# Editing a nanobody against RaiA

The target is the ribosome-associated translation inhibitor RaiA, from Pseudomonadota.

Target sequence: METPLQISFRNMDPSEAVEANVREKASKLERFFDRITSCRVVIEAPHRHHHKGKLYNVRIDLTVPGKELVVTHSGPGNHAHEDVYVAIRDAFGAAARQLEDHARKIREA

Starting nanobody, numbered sequentially along the chain: QVQLVESGGGLVQAGGSLRLSCAASGSISDFIFMGWYRQAPGKQRELVAAIASRGYIKYADSVKGRFTLSRDNAKNTVYLQMNSLKPEDTAVYYCNVWDEEDYWGQGTQVTVSS

Structure prediction before any mutation:
Amino acid sequence: METPLQISFRNMDPSEAVEANVREKASKLERFFDRITSCRVVIEAPHRHHHKGKLYNVRIDLTVPGKELVVTHSGPGNHAHEDVYVAIRDAFGAAARQLEDHARKIREA
Amino acid sequence: QVQLVESGGGLVQAGGSLRLSCAASGSISDFIFMGWYRQAPGKQRELVAAIASRGYIKYADSVKGRFTLSRDNAKNTVYLQMNSLKPEDTAVYYCNVWDEEDYWGQGTQVTVSS
Repeated sequence: METPLQISFRNMDPSEAVEANVREKASKLERFFDRITSCRVVIEAPHRHHHKGKLYNVRIDLTVPGKELVVTHSGPGNHAHEDVYVAIRDAFGAAARQLEDHARKIREA
Repeated sequence: QVQLVESGGGLVQAGGSLRLSCAASGSISDFIFMGWYRQAPGKQRELVAAIASRGYIKYADSVKGRFTLSRDNAKNTVYLQMNSLKPEDTAVYYCNVWDEEDYWGQGTQVTVSS
């Protein structure tokens, strides 16, 4: 991936498997939307509390010409190891839709 | 689960045309991208053309103006019209859908003879 990609983990240890999943999805976005100049992904694990269900949270910050796009998505409440991958999938889906909307606006202008 | 079936590949002379089809079996309701990649022997798989969910289309520079991607709105089917084919277009062409998961077809061979 030629575009700078930063991956940060909060409230969890870094995971090679999670990082690889993020890199794969970011690479697919860069191949399709070739005007991305930077990408930052923050993955936060659930905090343990008796009274609140806490979910994985994924934030994606993308820099494109003239704009910074920010996406935040929470994972499902299944309390499974797969929850982080669902959160990543959904966050990148939302990012792709924002990038598509941005690309269409530039093309129409 | 989604299964992708490619068709339309084959042998064609340089300057000729082929039309590839990719039909998705199963439900694709919230795809991110649908389109075509290709891989020549000894090379990495590369994007040829893909369409995003709201209609934005990306073409590889090497095929712009010669290939046209289209989608049947009533079907989960994407087509690649390939005109003015060159020997360097020879490759296995793979249908790809990025939905919840990344789905790939088995590939269809396109061979362009000089």

All structures and binding outcomes here were computed, and none was measured.

1. The first mutant was Asp99Ser/Glu100Lys, in the nanobody's CDR3. Asp99 had no steady contact, while Glu100 formed a salt bridge with the target's Arg89. Upon these edits, the complex was predicted to form more readily, and the mutant became the incumbent. Both new residues only grazed Arg89, and the nanobody's Phe33 gained packing against target Ala96. The salt bridge was evidently dispensable, but the contacts did not explain the gain or show which edit supplied it.

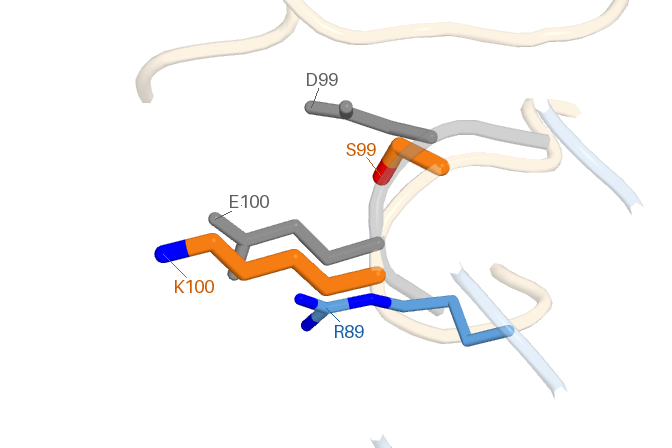
Glu100Lys and Asp99Ser beside target Arg89, with old side chains in gray, new ones in orange and target residues in blue. Each close-up shows one of several predicted models, with close polar atoms joined by dashes; the text counts only contacts that most of the models share.

2. Ile51Gln/Asp102Gly changed a CDR2 residue that brushed target Phe32 and a CDR3 residue that lay near target Glu24 and formed a salt bridge with Lys28. In the model, the pair appeared to impair binding. Gln51 kept the same faint contact, while Gly102 hardly reached Lys28. The lost charge pair was the likelier cause, though neither edit was tried alone.

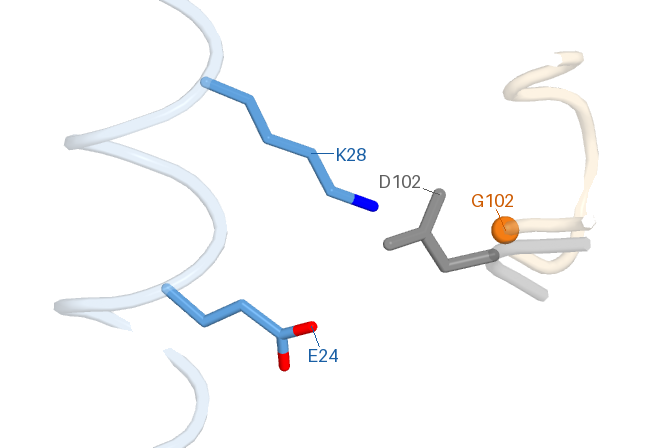
Asp102Gly with target Glu24 and Lys28.

3. Lys58Tyr replaced a CDR2 lysine that packed against target Phe32 and formed a salt bridge with Asp34. The prediction suggested much poorer binding. Tyr58 still packed against Phe32, but a neutral ring could not pair with the aspartate, which probably accounted for the drop.

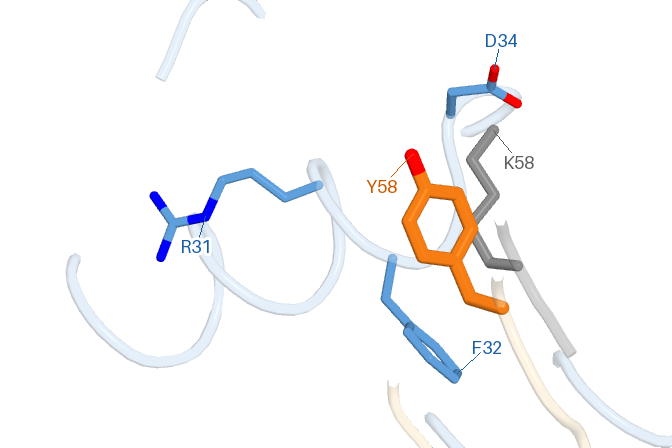
Lys58Tyr with target Arg31, Phe32 and Asp34.

4. Tyr56Leu altered a CDR2 residue that lay against target Phe32, Phe33, Glu100, Ala103 and Arg104, and hydrogen-bonded to Glu100 through its backbone. According to the prediction, this mutant bound better than the incumbent, and it took over. Leu56 kept the backbone bond but packed only against Phe32 and Glu100. A smaller hydrophobic side chain of this shape may have seated more comfortably, despite touching less.

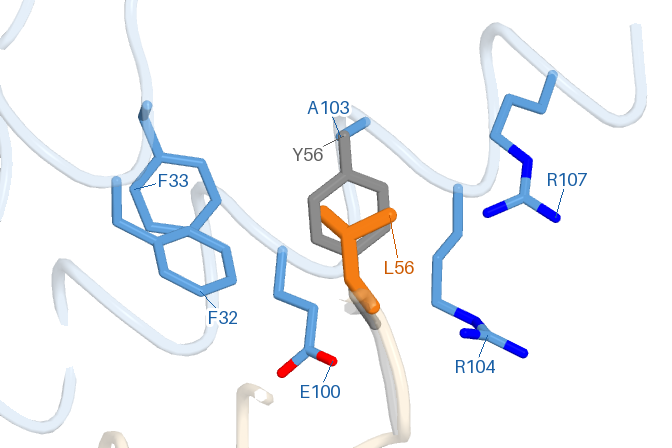
Tyr56Leu with target Phe32, Phe33, Glu100, Ala103, Arg104 and Arg107.

5. Arg54Leu/Ser99Pro/Asp102Met spanned CDR2 and CDR3. Arg54 had a salt bridge to target Asp101 and backbone hydrogen bonds to Glu100 and Arg104; Ser99 grazed Arg89, and Asp102 paired with Lys28. With these edits, the complex was predicted to form far less readily. Leu54 and Met102 packed against the charged patches, but both salt bridges and the bond to Arg104 vanished, and Pro99 had no steady contact. Hydrophobic packing seemed a poor substitute for charge pairing, though proline might also have strained the loop.

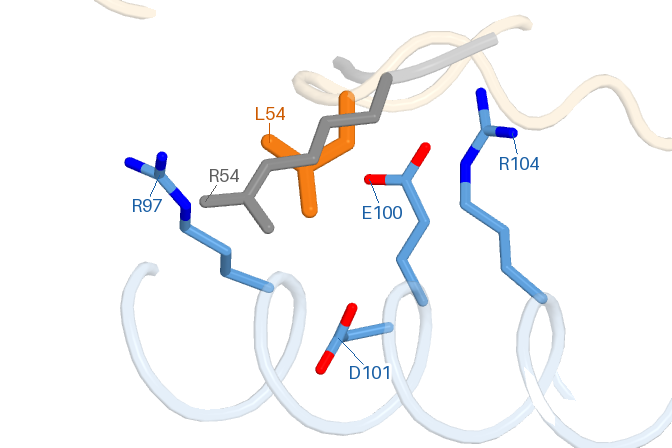
Arg54Leu with target Arg97, Glu100, Asp101 and Arg104.

6. Gly55Asp added a side chain to a CDR2 residue whose backbone hydrogen-bonded to target Glu100. As modeled, it left binding about the same, and the incumbent stayed. Asp55 kept that bond and added nothing. The position apparently worked through its main chain, tolerating even a negative charge.

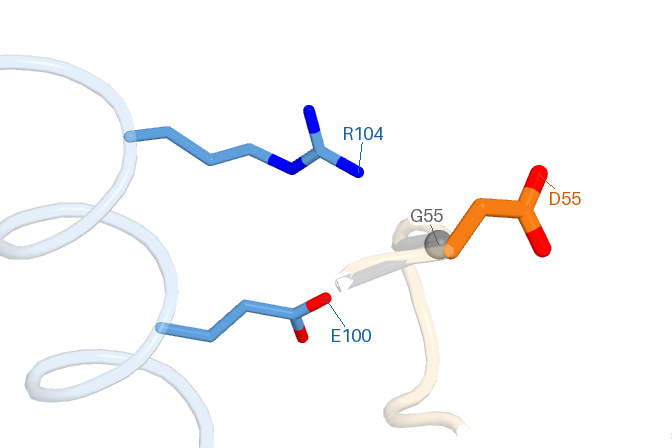
Gly55Asp with target Glu100 and Arg104.

7. Next came Ser53Glu/Trp98Lys/Lys100Ala. Ser53 in CDR2 hydrogen-bonded to target Glu100 through both side chain and backbone. In CDR3, Trp98 packed against target Lys25, Lys28, Leu29 and Phe92, and Lys100 rested against Arg89. The computed result pointed to far poorer binding. Glu53 retained only the backbone bond, Ala100 skimmed Lys25 and Arg89, and Lys98 gave up the tryptophan's packing to sit near the like-charged Arg31. Losing that broad ring was a plausible cause, though it was not isolated.

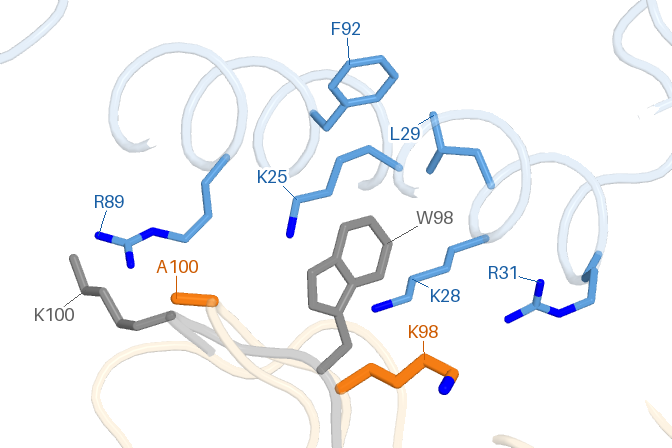
Trp98Lys and Lys100Ala with target Lys25, Lys28, Leu29, Arg31, Arg89 and Phe92.

8. Ile32Asn/Ala50Gly/Leu56Ile changed three nonpolar contacts: Ile32 in CDR1 against target Gly93, Ala50 in CDR2 against target Phe32, and Leu56 against Phe32 and Glu100. This mutant was predicted to bind far worse than the incumbent. Asn32 and Gly50 made only glancing contacts, Ile56 traded Phe32 for Arg104, and the nanobody's Phe33 lost its packing against target Leu29. Together, the edits probably loosened the hydrophobic center of the interface.

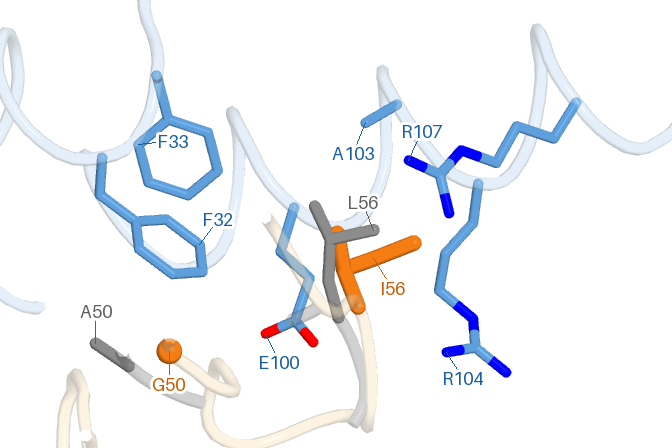
Leu56Ile and Ala50Gly with target Phe32, Phe33, Glu100, Ala103, Arg104 and Arg107.

9. Phe33Tyr added a hydroxyl to a CDR1 ring that packed against the target's Lys28, Leu29, Phe32 and Phe33. The modeled complex formed about as readily as before, so phenylalanine stayed. Tyr33 packed only against Phe32 but hydrogen-bonded to the backbone of Lys28, and the nanobody's Tyr37 picked up target Arg31. The new contacts may have roughly offset the lost ones.

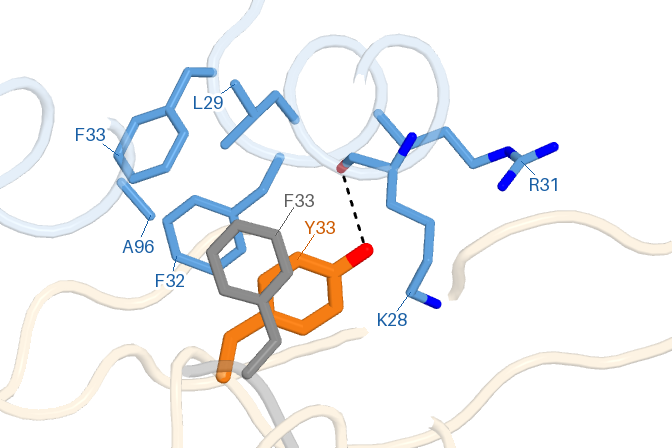
Phe33Tyr with target Lys28, Leu29, Arg31, Phe32, Phe33 and Ala96.

10. Ile32Thr/Arg54Tyr/Trp98Tyr reached into all three CDRs. Ile32 touched target Gly93, Arg54 paired with Asp101, and Trp98 covered the patch around Leu29 and Phe92. In the model, the combination appeared to impair binding severely. No reliable pose emerged, so new contacts could not be read. Removing a charge pair while shrinking the tryptophan may have weakened two anchors at once.

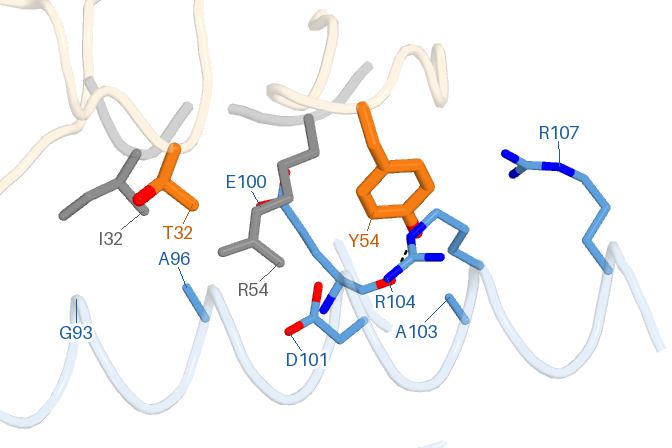
Arg54Tyr and Ile32Thr with target Gly93, Ala96, Glu100, Asp101, Ala103, Arg104 and Arg107.

11. Ala52Phe/Arg54Tyr/Leu56Asp stayed within CDR2. Ala52 and Leu56 both packed against target Phe32 and Glu100, and Arg54 held its salt bridge to Asp101. The prediction suggested much poorer binding, and it could not place the nanobody with confidence. Crowding at position 52, the lost arginine and a new acid near target Glu100 were all possible causes.

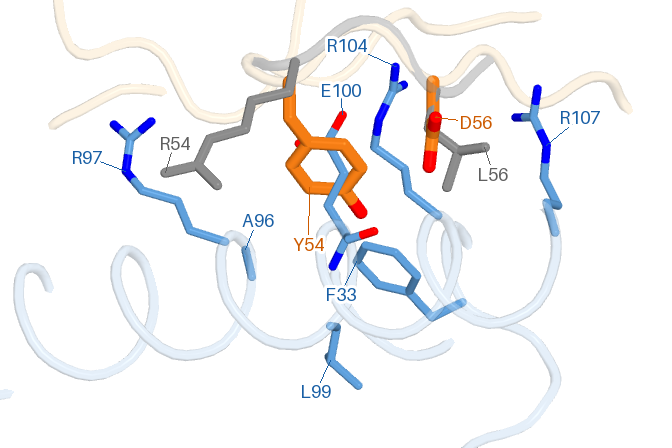
Arg54Tyr and Leu56Asp laid onto the incumbent's pose, with target Phe33, Ala96, Arg97, Leu99, Glu100, Arg104 and Arg107.

12. Phe33Gln/Leu56Asp made two hydrophobic residues polar. The nanobody's Phe33 lay against target Lys28, Leu29, Phe32 and Phe33, and Leu56 against Phe32 and Glu100. According to the prediction, the mutant bound worse than the incumbent. Gln33 kept only Phe32, while Asp56 lost its packing and backbone bond, sitting near target Glu100 and pairing with Arg107. CDR3 shifted too, with the nanobody's Glu101 forming a salt bridge to target Arg89. The new charge pairs apparently did not repay the lost packing.

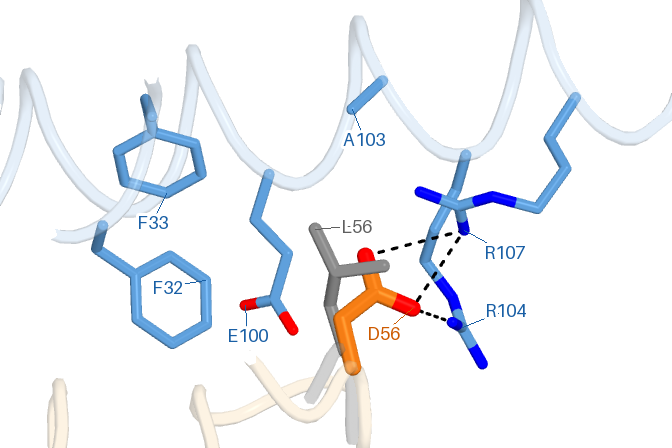
Leu56Asp with target Phe32, Phe33, Glu100, Ala103, Arg104 and Arg107.

13. Leu56Ile, this time alone, swapped the leucine against target Phe32 and Glu100 for its isomer. Upon this edit, the complex was predicted to form less readily. Ile56 kept the leucine's contacts and added Ala103, Arg104 and Arg107, so lost contacts were not the explanation. As with tyrosine, wider reach did not help, and branching close to the backbone may have suited this loop less well.

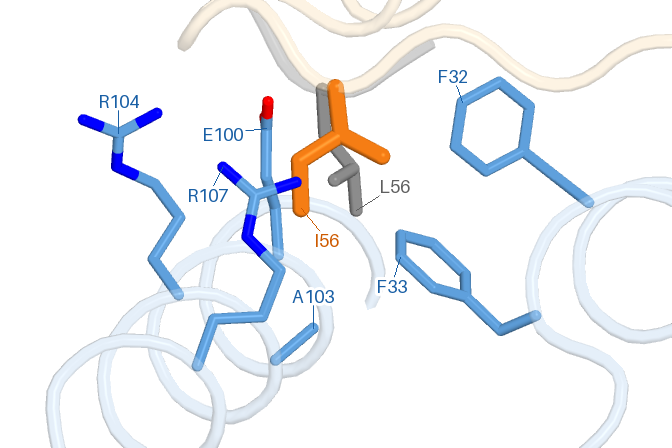
Leu56Ile with target Phe32, Phe33, Glu100, Ala103, Arg104 and Arg107.

14. Ala52Asp replaced the methyl group tucked against target Phe32 and Glu100. Modeling indicated that it greatly impaired binding, and it yielded no trustworthy pose. A carboxylate here would probably be buried between an aromatic ring and another acid. Together with the mutant carrying Phe52, this suggested a tight site suited to a small, uncharged residue.

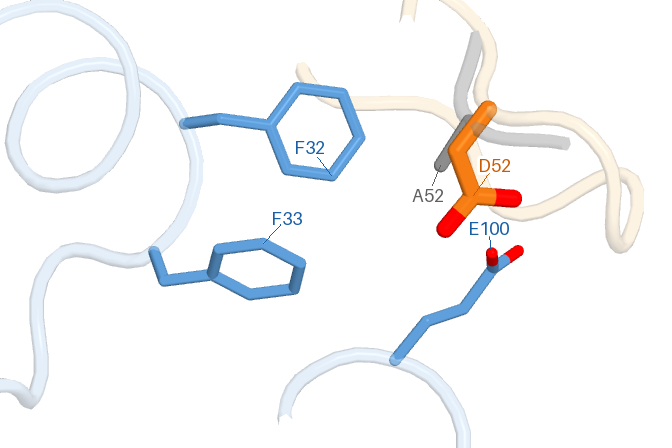
Ala52Asp laid onto the incumbent's pose, with target Phe32, Phe33 and Glu100.

15. Ile32Val/Ala50Leu/Gly55Asn changed the nanobody residues that packed against target Gly93, packed against Phe32 and made a backbone bond to Glu100, respectively. The computed result suggested better binding, and this mutant became the incumbent. Val32 lightly touched Gly93 and Ala96, Leu50 packed against Phe32, and Asn55 kept the backbone bond. Leucine may have covered the ring more fully than alanine, but no single edit could be credited.

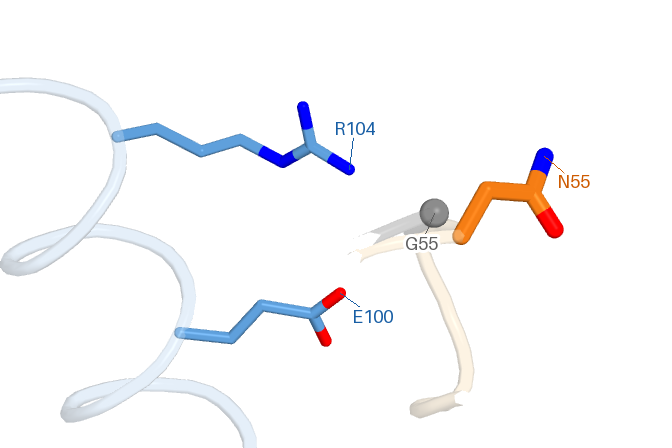
Gly55Asn with target Glu100 and Arg104.

16. Lys58Ala shortened the lysine that lay against target Phe32 and paired with Asp34. This mutant was predicted to bind far worse than the incumbent. Ala58 still touched Phe32, and new contacts elsewhere, including a hydrogen bond from the nanobody's Asn96 to target Lys28, did not compensate. A large and a small replacement had now each lost the salt bridge and fared badly, pointing to the positive charge as what mattered.

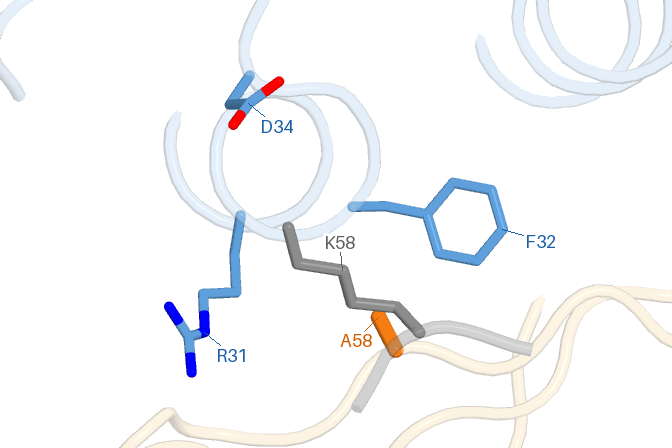
Lys58Ala with target Arg31, Phe32 and Asp34.

17. Ser53Ala removed the hydroxyl from a CDR2 residue that, in this incumbent, only grazed target Glu100. The complex was predicted to form about as readily, and serine was kept. Ala53 made a backbone hydrogen bond to Glu100, so the hydroxyl seemed to contribute little.

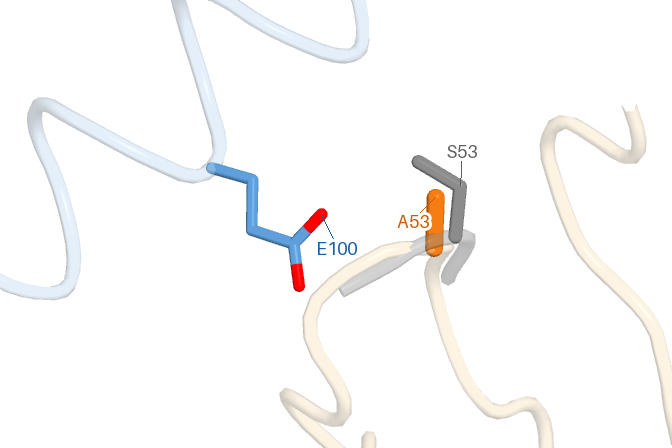
Ser53Ala with target Glu100.

18. Ala52Arg/Arg54Asn/Asn55Lys rearranged the charges of CDR2. Ala52 packed against target Phe32 and Glu100, Arg54 packed against Arg97 and paired with Asp101, and Asn55 bonded to Glu100 through its backbone. As modeled, the edits sharply impaired binding and left no dependable pose. Arginine was probably too large for position 52, and the Asp101 partner was gone, though the effects could not be separated.

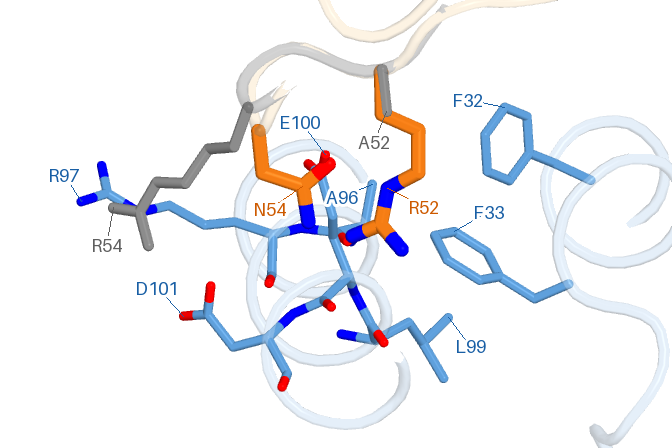
Arg54Asn and Ala52Arg laid onto the incumbent's pose, with target Phe32, Phe33, Ala96, Arg97, Leu99, Glu100 and Asp101.

The best design overall was mutant 15, carrying Ile32Val/Ala50Leu/Gly55Asn/Tyr56Leu/Asp99Ser/Glu100Lys. It had a confidently modeled interface and was predicted to bind far better than the starting nanobody.

Final sequence: QVQLVESGGGLVQAGGSLRLSCAASGSISDFVFMGWYRQAPGKQRELVALIASRNLIKYADSVKGRFTLSRDNAKNTVYLQMNSLKPEDTAVYYCNVWSKEDYWGQGTQVTVSS

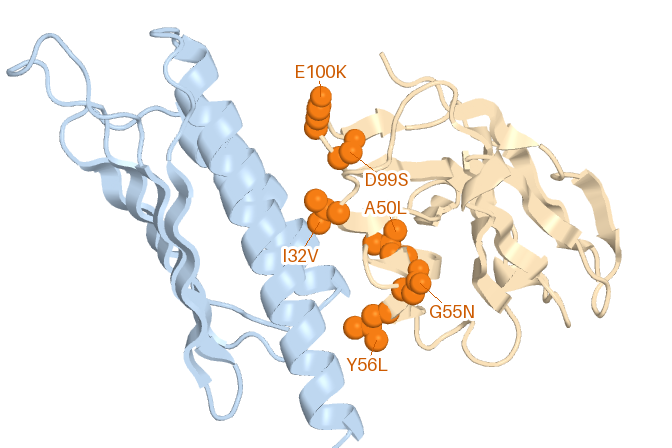
The whole final complex, with the target in pale blue, the nanobody in pale orange and side chains that differ from the start as orange spheres.

On this largely helical face of RaiA, the predictions favored close hydrophobic packing around target Phe32. On the nanobody, that meant phenylalanine or tyrosine at 33, a small alanine at 52, and leucine rather than tyrosine or isoleucine at 56. Leu50 joined this cluster and Trp98 covered target Lys25, Lys28, Leu29 and Phe92, although both positions were only ever edited alongside others.

Around that center, the predictions favored three charge pairs: nanobody Lys58 with target Asp34, Arg54 with target Asp101, and Asp102 with target Lys28. Lys58 had the clearest support, since the other two were changed only in combinations. They also favored keeping the CDR2 backbone hydrogen-bonded to target Glu100, with some freedom in the side chains at 53 and 55, and they did not require a salt bridge to target Arg89. The changes to avoid, by these predictions, were charge or bulk at 52, polar replacements for the central hydrophobic residues, and trading any of the three charge pairs for packing alone.